Interviewer: The target is a bacterial cysteine-rich CPCC domain-containing protein, with this sequence: MHDIPCPCCGFLTLEGEYGSYAICPVCDWEDDPVQLANPASAGGANSRSLAEAQSAAMARYPASVEVAGGYGRSSGWRPLSSAELEAANARRAVKHWYATAIVLEPEAYWRVNENGASSEPAA

The starting design is a 79-residue minibinder: SLRDKNLSPAARHEVGARAREQAIELTRRYVDGEVRFEDFSDDEVEVLEFVFEHRVIALAKVFSVAELERLHDDLVRYQ

Predicted starting complex, target first:
């Protein structure tokens, strides 16, 4: 089992696969896979959407911060872009919870759009 | 307590884990025909509502969409 970045803050605080509902000790994000797959959706395990929570986390831990709480930050992680947020807002579905797929770490939004040959930082 | 926002992160995780375990068992009993929906207590219905709203993937890993839709329809009617 390997460390994976918290979707909210990018620190390597989660393990294995997304959807564990573990709580990130750096930013308090609870690993709700519905909110990772639907980043504009509030009212899940976290009252804020992933997008809202990321905004707060980046204010506390700007991109230049590479370590917090003894955890390294994934160099491959980034917050949602405005285009990704606009797309997520356009896709908000009433019944998406029935069709929620597990987001595998290599398929997370920050991997798909930025690297043809992604690499993980050492844990 | 299931929806208590003042719980510590560790306490919220434990409450959520217990709710997921209980909802899986309640759903299994319903799906297997061991109980009817009206036989659930109010507390059991609250657990199911919480899990469907906040932790539904835990059920979706175990039960089919059709099984979950039937139980969800009863939950919505109960409200």
């Amino acid at each position: 089992m390997h460390d994976i970045p918290c979707p909210c803050c990018g620190f390597l605080t989660l393990e294995g696969e997304y959807g564990s509902y573990a709580i990130c000790p750096v930013c308090d994000w609870e690993d709700d896979p519905v909110q990772l797959a639907n980043p504009a959706s509030a009212g899940g395990a976290n009252s804020r959407s992933l997008a809202e929570a990321q905004s707060a986390a980046m204010a506390r831990y700007p991109a230049s911060v590479e370590v917090a709480g003894g955890y390294g930050r994934s160099s491959g992680w980034r917050p949602l872009s405005s285009a990704e947020l606009e797309a997520a807002n356009a896709r908000r579905a009433v019944k998406h919870w029935y069709a929620t797929a597990i987001v595998l770490e290599p398929e997370a939004y920050w991997r798909v759009n930025e690297n043809g040959a992604s690499s993980e930082p050492a844990a | 307590s299931l929806r208590d926002k003042n719980l510590s992160p560790a306490a919220r995780h434990e409450v959520g884990a217990r709710a997921r375990e209980q909802a899986i068992e309640l759903t299994r009993r319903y799906v297997d025909g061991e109980v009817r929906f009206e036989d659930f207590s109010d507390d059991e219905v609250e657990v199911l509502e919480f899990v469907f709203e906040h932790r539904v993937i835990a059920l979706a890993k175990v039960f089919s969409v059709a099984e979950l839709e039937r139980l969800h329809d009863d939950l919505v009617r109960y409200q």

Which part of the target forms the site?

Designer: It spans strand residues such as Tyr21, Ile23, Asp28 and Glu30, helical Val34 and Thr100, and loops carrying Gly43 to Ala45, Trp97 and Tyr98. All structures and outcomes here are computed, not measured.

Interviewer: What does H13I/E69D do to the binder?

Designer: His13 is in helix 1 and Glu69 in helix 4, but the start has no reliable placement, so their partners are unknown. The mutant ranks worse. Its placement is also uncertain, leaving no contacts to explain why.

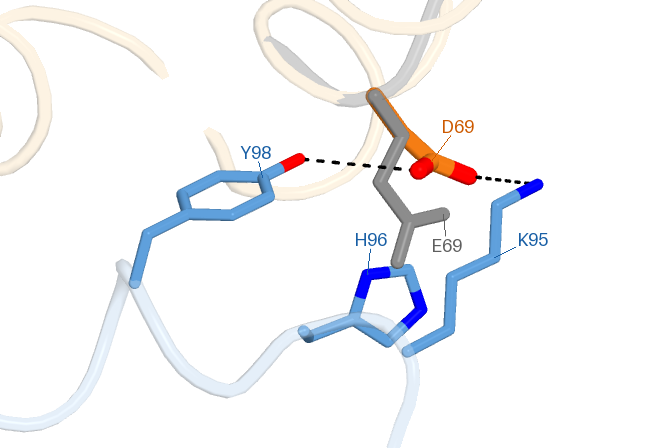
E69D near target Lys95, His96 and Tyr98, with the old binder overlaid on the new pose, the old side chain gray, the new orange and target residues blue. In every panel, a dashed line is a polar contact in that particular model; the text counts only contacts that most of the models share.

Interviewer: And K61D, in helix 3?

Designer: Lys61 likewise has no known partners. Predicted affinity is lower. The mutation reverses a charge, but without a trustworthy pose the cause stays open.

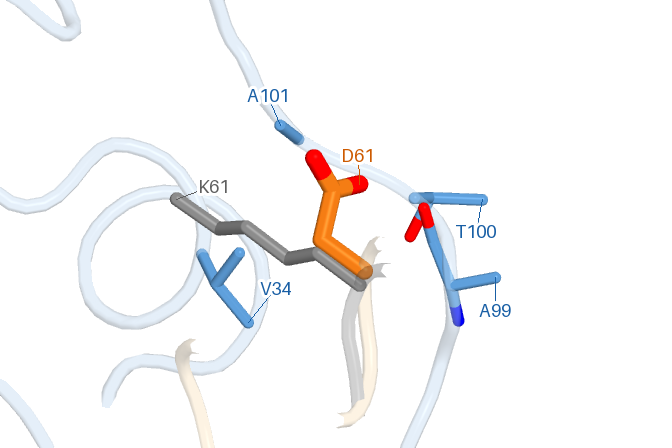
K61D near target Val34, Ala99, Thr100 and Ala101, with the old binder overlaid on the new pose.

Interviewer: What about H54G?

Designer: His54, its contacts also unknown, sits in the loop before helix 3. This mutant ranks far better and becomes the running best. The binder now docks confidently, with a backbone-to-backbone hydrogen bond from Gly54 to target Ala45. Glycine's small size and flexibility probably help the two loops fit together.

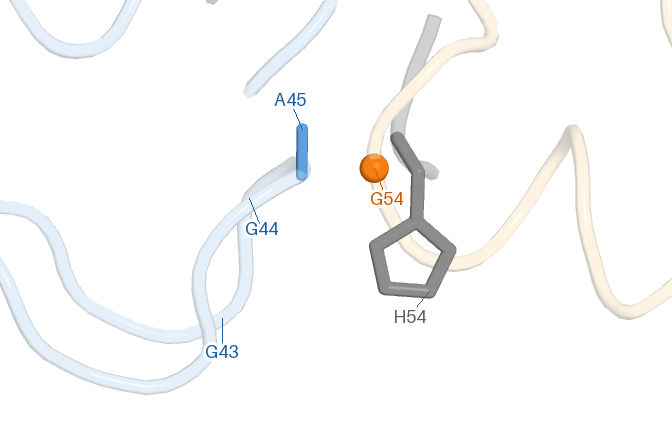
H54G beside target Gly43, Gly44 and Ala45.

Interviewer: How does R12L/E53A fare on that background?

Designer: Arg12, in helix 1, rests against target Ile23 and forms a salt bridge with target Asp28; loop residue Glu53 grazes target Gly43 and Gly44. Predicted binding is greatly reduced, and no dependable pose remains. Leucine cannot make the salt bridge, a plausible cause, though neither mutation is isolated.

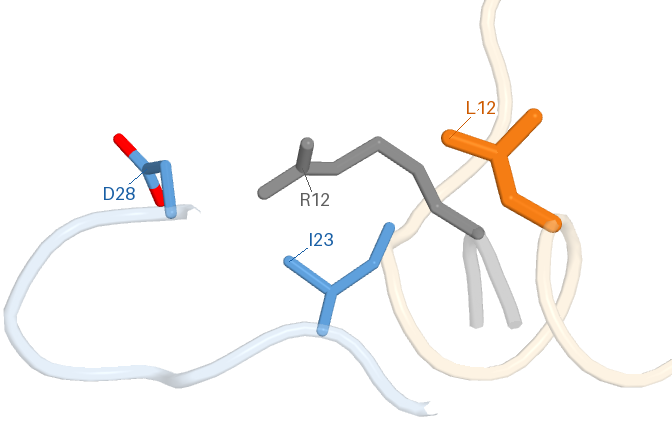
R12L beside target Ile23 and Asp28.

Interviewer: What happens with V56W?

Designer: Val56, in helix 3, lies against target Trp97. Predicted binding is essentially unchanged, so valine stays. Tryptophan reaches target Tyr98 as well, but the added contact brings no evident benefit.

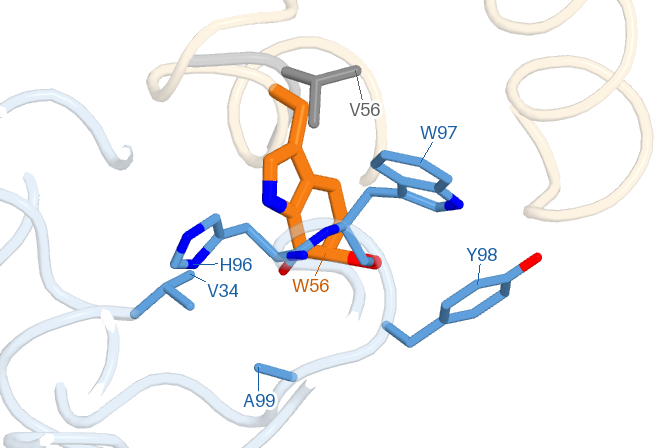
V56W with target Val34 and His96 through Ala99.

Interviewer: And E53Y?

Designer: Glu53 only brushes target Gly43 and Gly44. The mutation is computed to be favorable and joins the running best. Tyrosine merely skims target Gly43, so the contacts don't explain the gain.

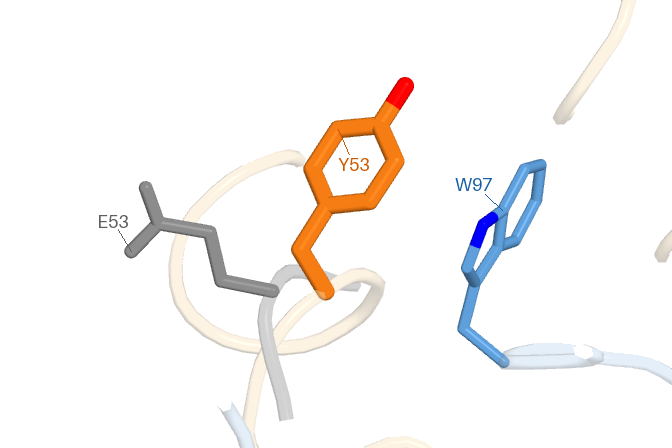
E53Y with target Trp97, the old binder overlaid on the new pose.

Interviewer: What about F52M/G54I?

Designer: Phe52, in helix 2, leans on target Trp97, while Gly54 bonds to target Ala45. The pair ranks far worse, with no reliable placement. Branched isoleucine may strain the loop, although the methionine could also contribute.

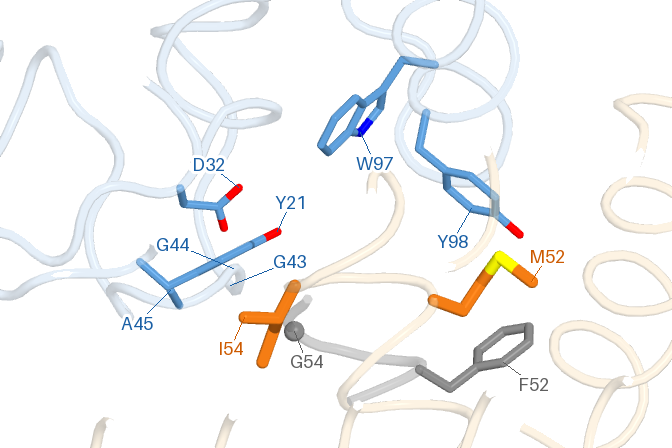
F52M/G54I amid target residues including Tyr21, Gly43 to Ala45 and Trp97.

Interviewer: How does G54H/H72W compare?

Designer: Gly54 has that backbone bond, and His72, in helix 4, meets target Trp97. Predicted affinity is much lower. Both contacts survive, and His54 adds hydrogen bonds to the backbone of target Gly43 and Gly44. Binder residues 55 to 57 gain contacts with target Tyr21, but Pro9 loses target Pro25 and His13 loses target Ser20. The binder seems to shift at helix 1's expense, through either mutation or both.

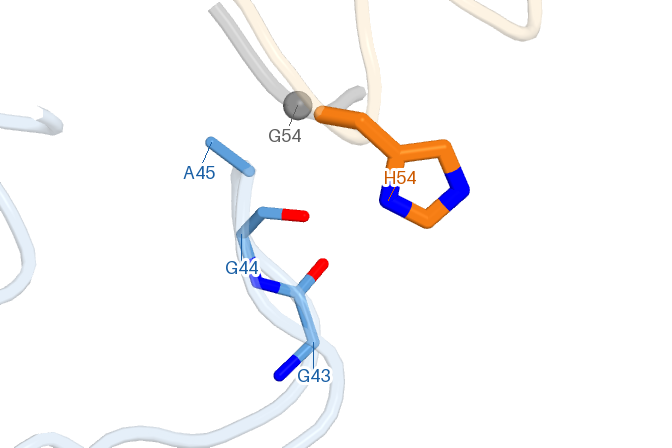
G54H beside target Gly43, Gly44 and Ala45.

Interviewer: And R12W/F52I?

Designer: Arg12 engages target Ile23 and Asp28, and Phe52 touches target Trp97. Together the mutations are predicted to impair binding severely. The pose becomes uncertain, as it did with leucine at 12. That again suggests the salt bridge matters, though both mutants carry a second change.

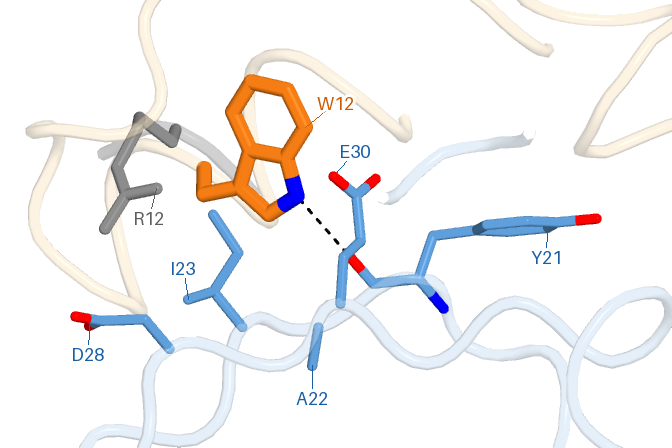
R12W with target Tyr21 to Ile23, Asp28 and Glu30.

Interviewer: What does F52I/A58V do?

Designer: Phe52 contacts target Trp97, while Ala58, in helix 3, hardly reaches target Tyr21. Predicted binding is improved, and both mutations are carried forward. Ile52 keeps the tryptophan contact and Val58 settles against the tyrosine, although binder Ile57 loses target Pro33. Valine's extra nonpolar bulk may fill a gap, but the credit belongs to the pair.

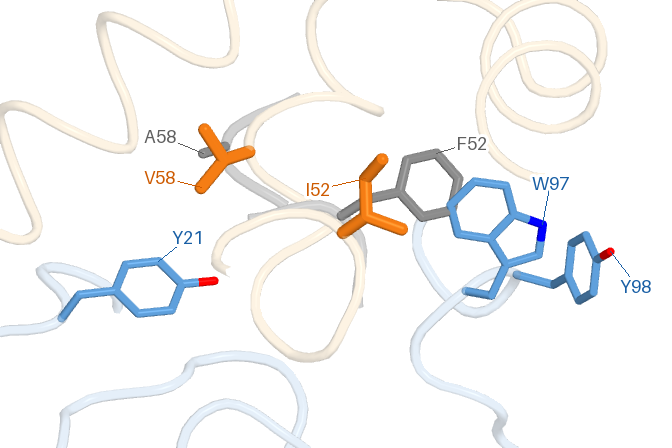
F52I/A58V with target Tyr21, Trp97 and Tyr98.

Interviewer: What about the neighboring I57G?

Designer: Ile57 nestles against target Val34 and Thr100. This mutant ranks worse. Glycine makes only glancing contact with target Tyr21 and Ala101, so the likely cost is lost hydrophobic packing, perhaps with a less stable helix 3.

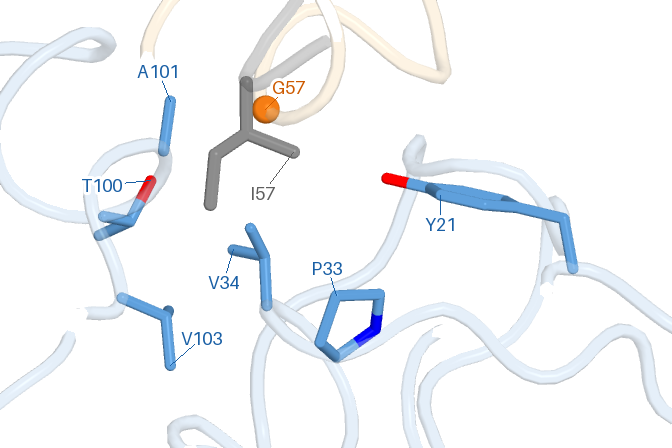
I57G amid target residues including Tyr21, Val34, Thr100 and Ala101.

Interviewer: How does H72I fare?

Designer: His72 sits against target Trp97. The change is computed to be strongly unfavorable, and the binder cannot be placed with confidence. Histidine's flat, polar ring may suit that tryptophan in a way isoleucine cannot.

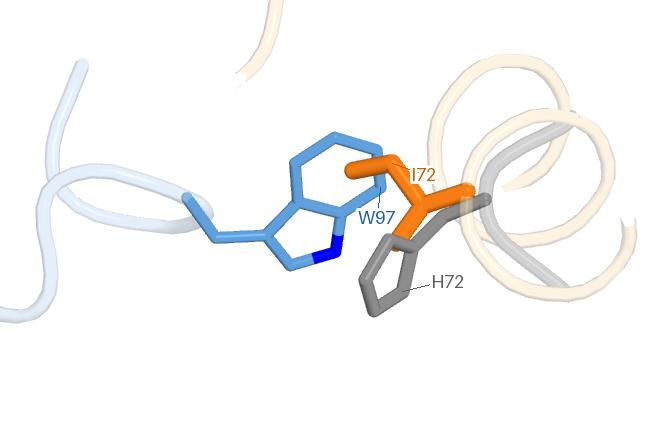
H72I beside target Trp97, with the mutant overlaid on the earlier pose.

Interviewer: And G54H/V65P?

Designer: Gly54 bonds to target Ala45, and Val65, in helix 4, rests on target Tyr98. The mutant ranks far worse. His54 keeps the bond and adds another to target Gly44's backbone, but binder Arg55 loses its hydrogen bond to target Ala45, and Pro65 has no stable partner. Histidine may distort the loop, proline may disturb the helix, or both.

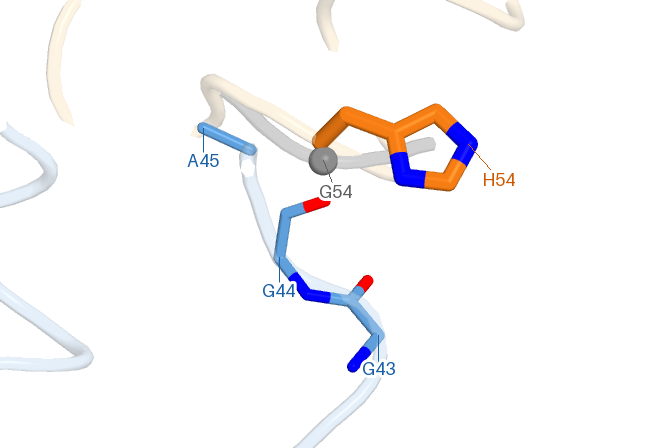
G54H with target Gly43 through Ala45.

Interviewer: What happens with H72V?

Designer: The running best still has His72 against target Trp97. Predicted affinity is far lower. Valine makes no lasting contact with the target, probably because it is too short.

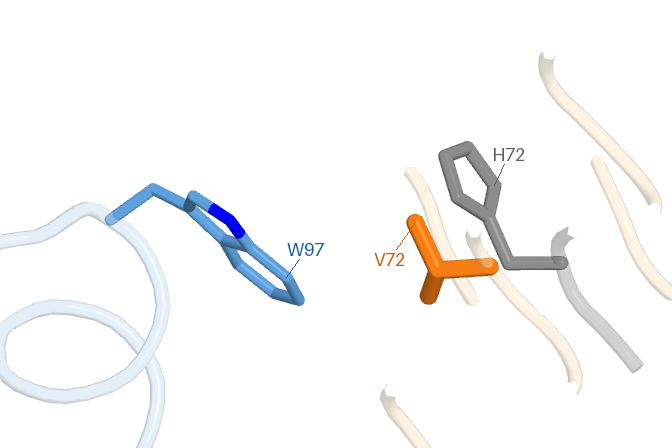
H72V beside target Trp97.

Interviewer: What about A60Y?

Designer: Ala60, in helix 3, lightly touches target Thr100. Predicted binding is sharply reduced, and no convincing pose emerges. There may be too little room for a tyrosine ring.

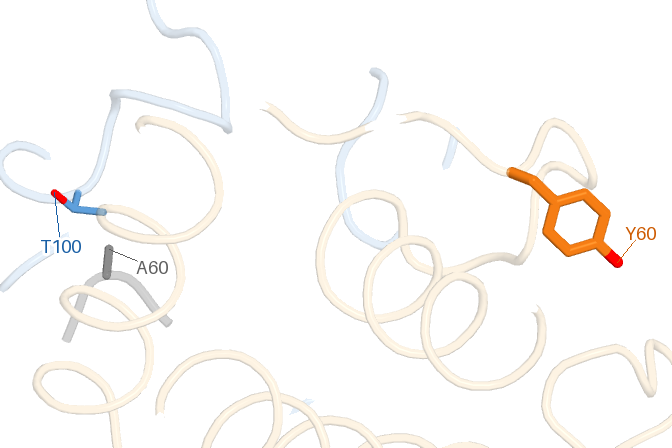
A60Y beside target Thr100, with the mutant overlaid on the earlier pose.

Interviewer: And R20I?

Designer: Binder Arg20, in helix 1, hydrogen-bonds to the backbone of target Ser20 and lies along target Tyr21. The mutation is predicted to impair binding. Isoleucine only grazes the tyrosine, which binder His13 now contacts, and binder Arg55 loses its bond to target Ala45. Arginine's reach and hydrogen-bonding tip are probably what is missing.

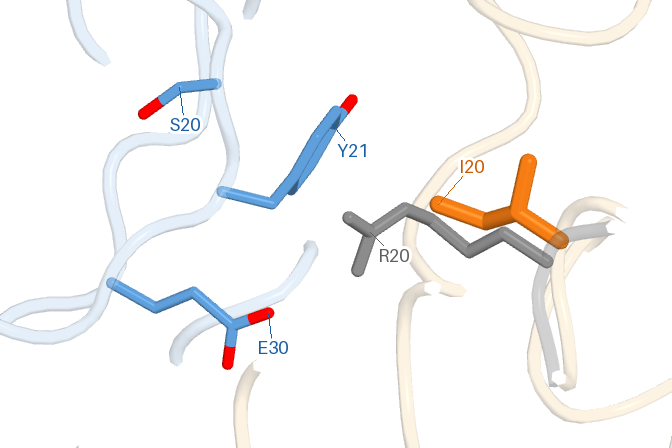
R20I with target Ser20, Tyr21 and Glu30.

Interviewer: Which design ranks best overall?

Designer: The one carrying F52I/E53Y/H54G/A58V, which ranks far better than the start and has a confidently predicted interface: SLRDKNLSPAARHEVGARAREQAIELTRRYVDGEVRFEDFSDDEVEVLEFVIYGRVIVLAKVFSVAELERLHDDLVRYQ

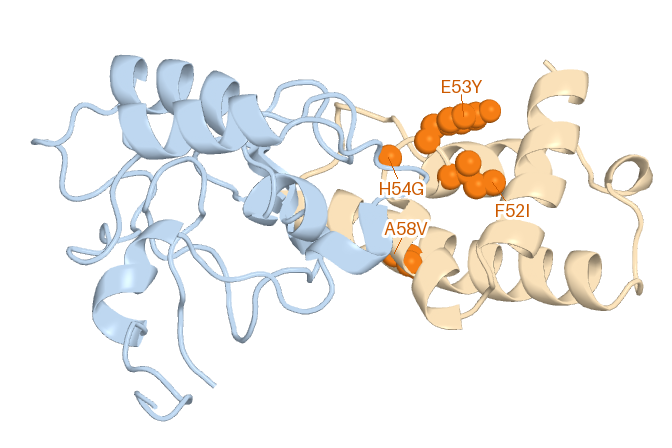
The whole final complex, with the target pale blue, the binder pale orange and the F52I/E53Y/H54G/A58V side chains as orange spheres.

Interviewer: So what does this target want from a binder?

Designer: The predictions favor glycine at binder position 54, bonded backbone to backbone with target Ala45, and tyrosine over glutamate at 53. In helix 1 they favor arginine at 20, for target Ser20 and Tyr21, and probably at 12, for target Asp28. Binder Arg55 also forms a modelled salt bridge with target Glu30, though no mutant tests it.

Much of the rest is packing. The favored arrangement sets binder Ile52, Val56 and especially His72 around target Trp97, with Ile57 on target Val34 and Thr100, Val58 on target Tyr21, and Val65 and Glu69 on target Tyr98.

The predictions argue against isoleucine or valine at 72, isoleucine at 20, glycine at 57, a large ring at 60, aspartate at 61 and bulky residues at 54. Replacing Arg12 or putting proline at 65 also looks risky, on evidence from paired mutations only. Extra contacts alone are a poor guide, since a larger side chain can touch more of the target with no gain in predicted affinity.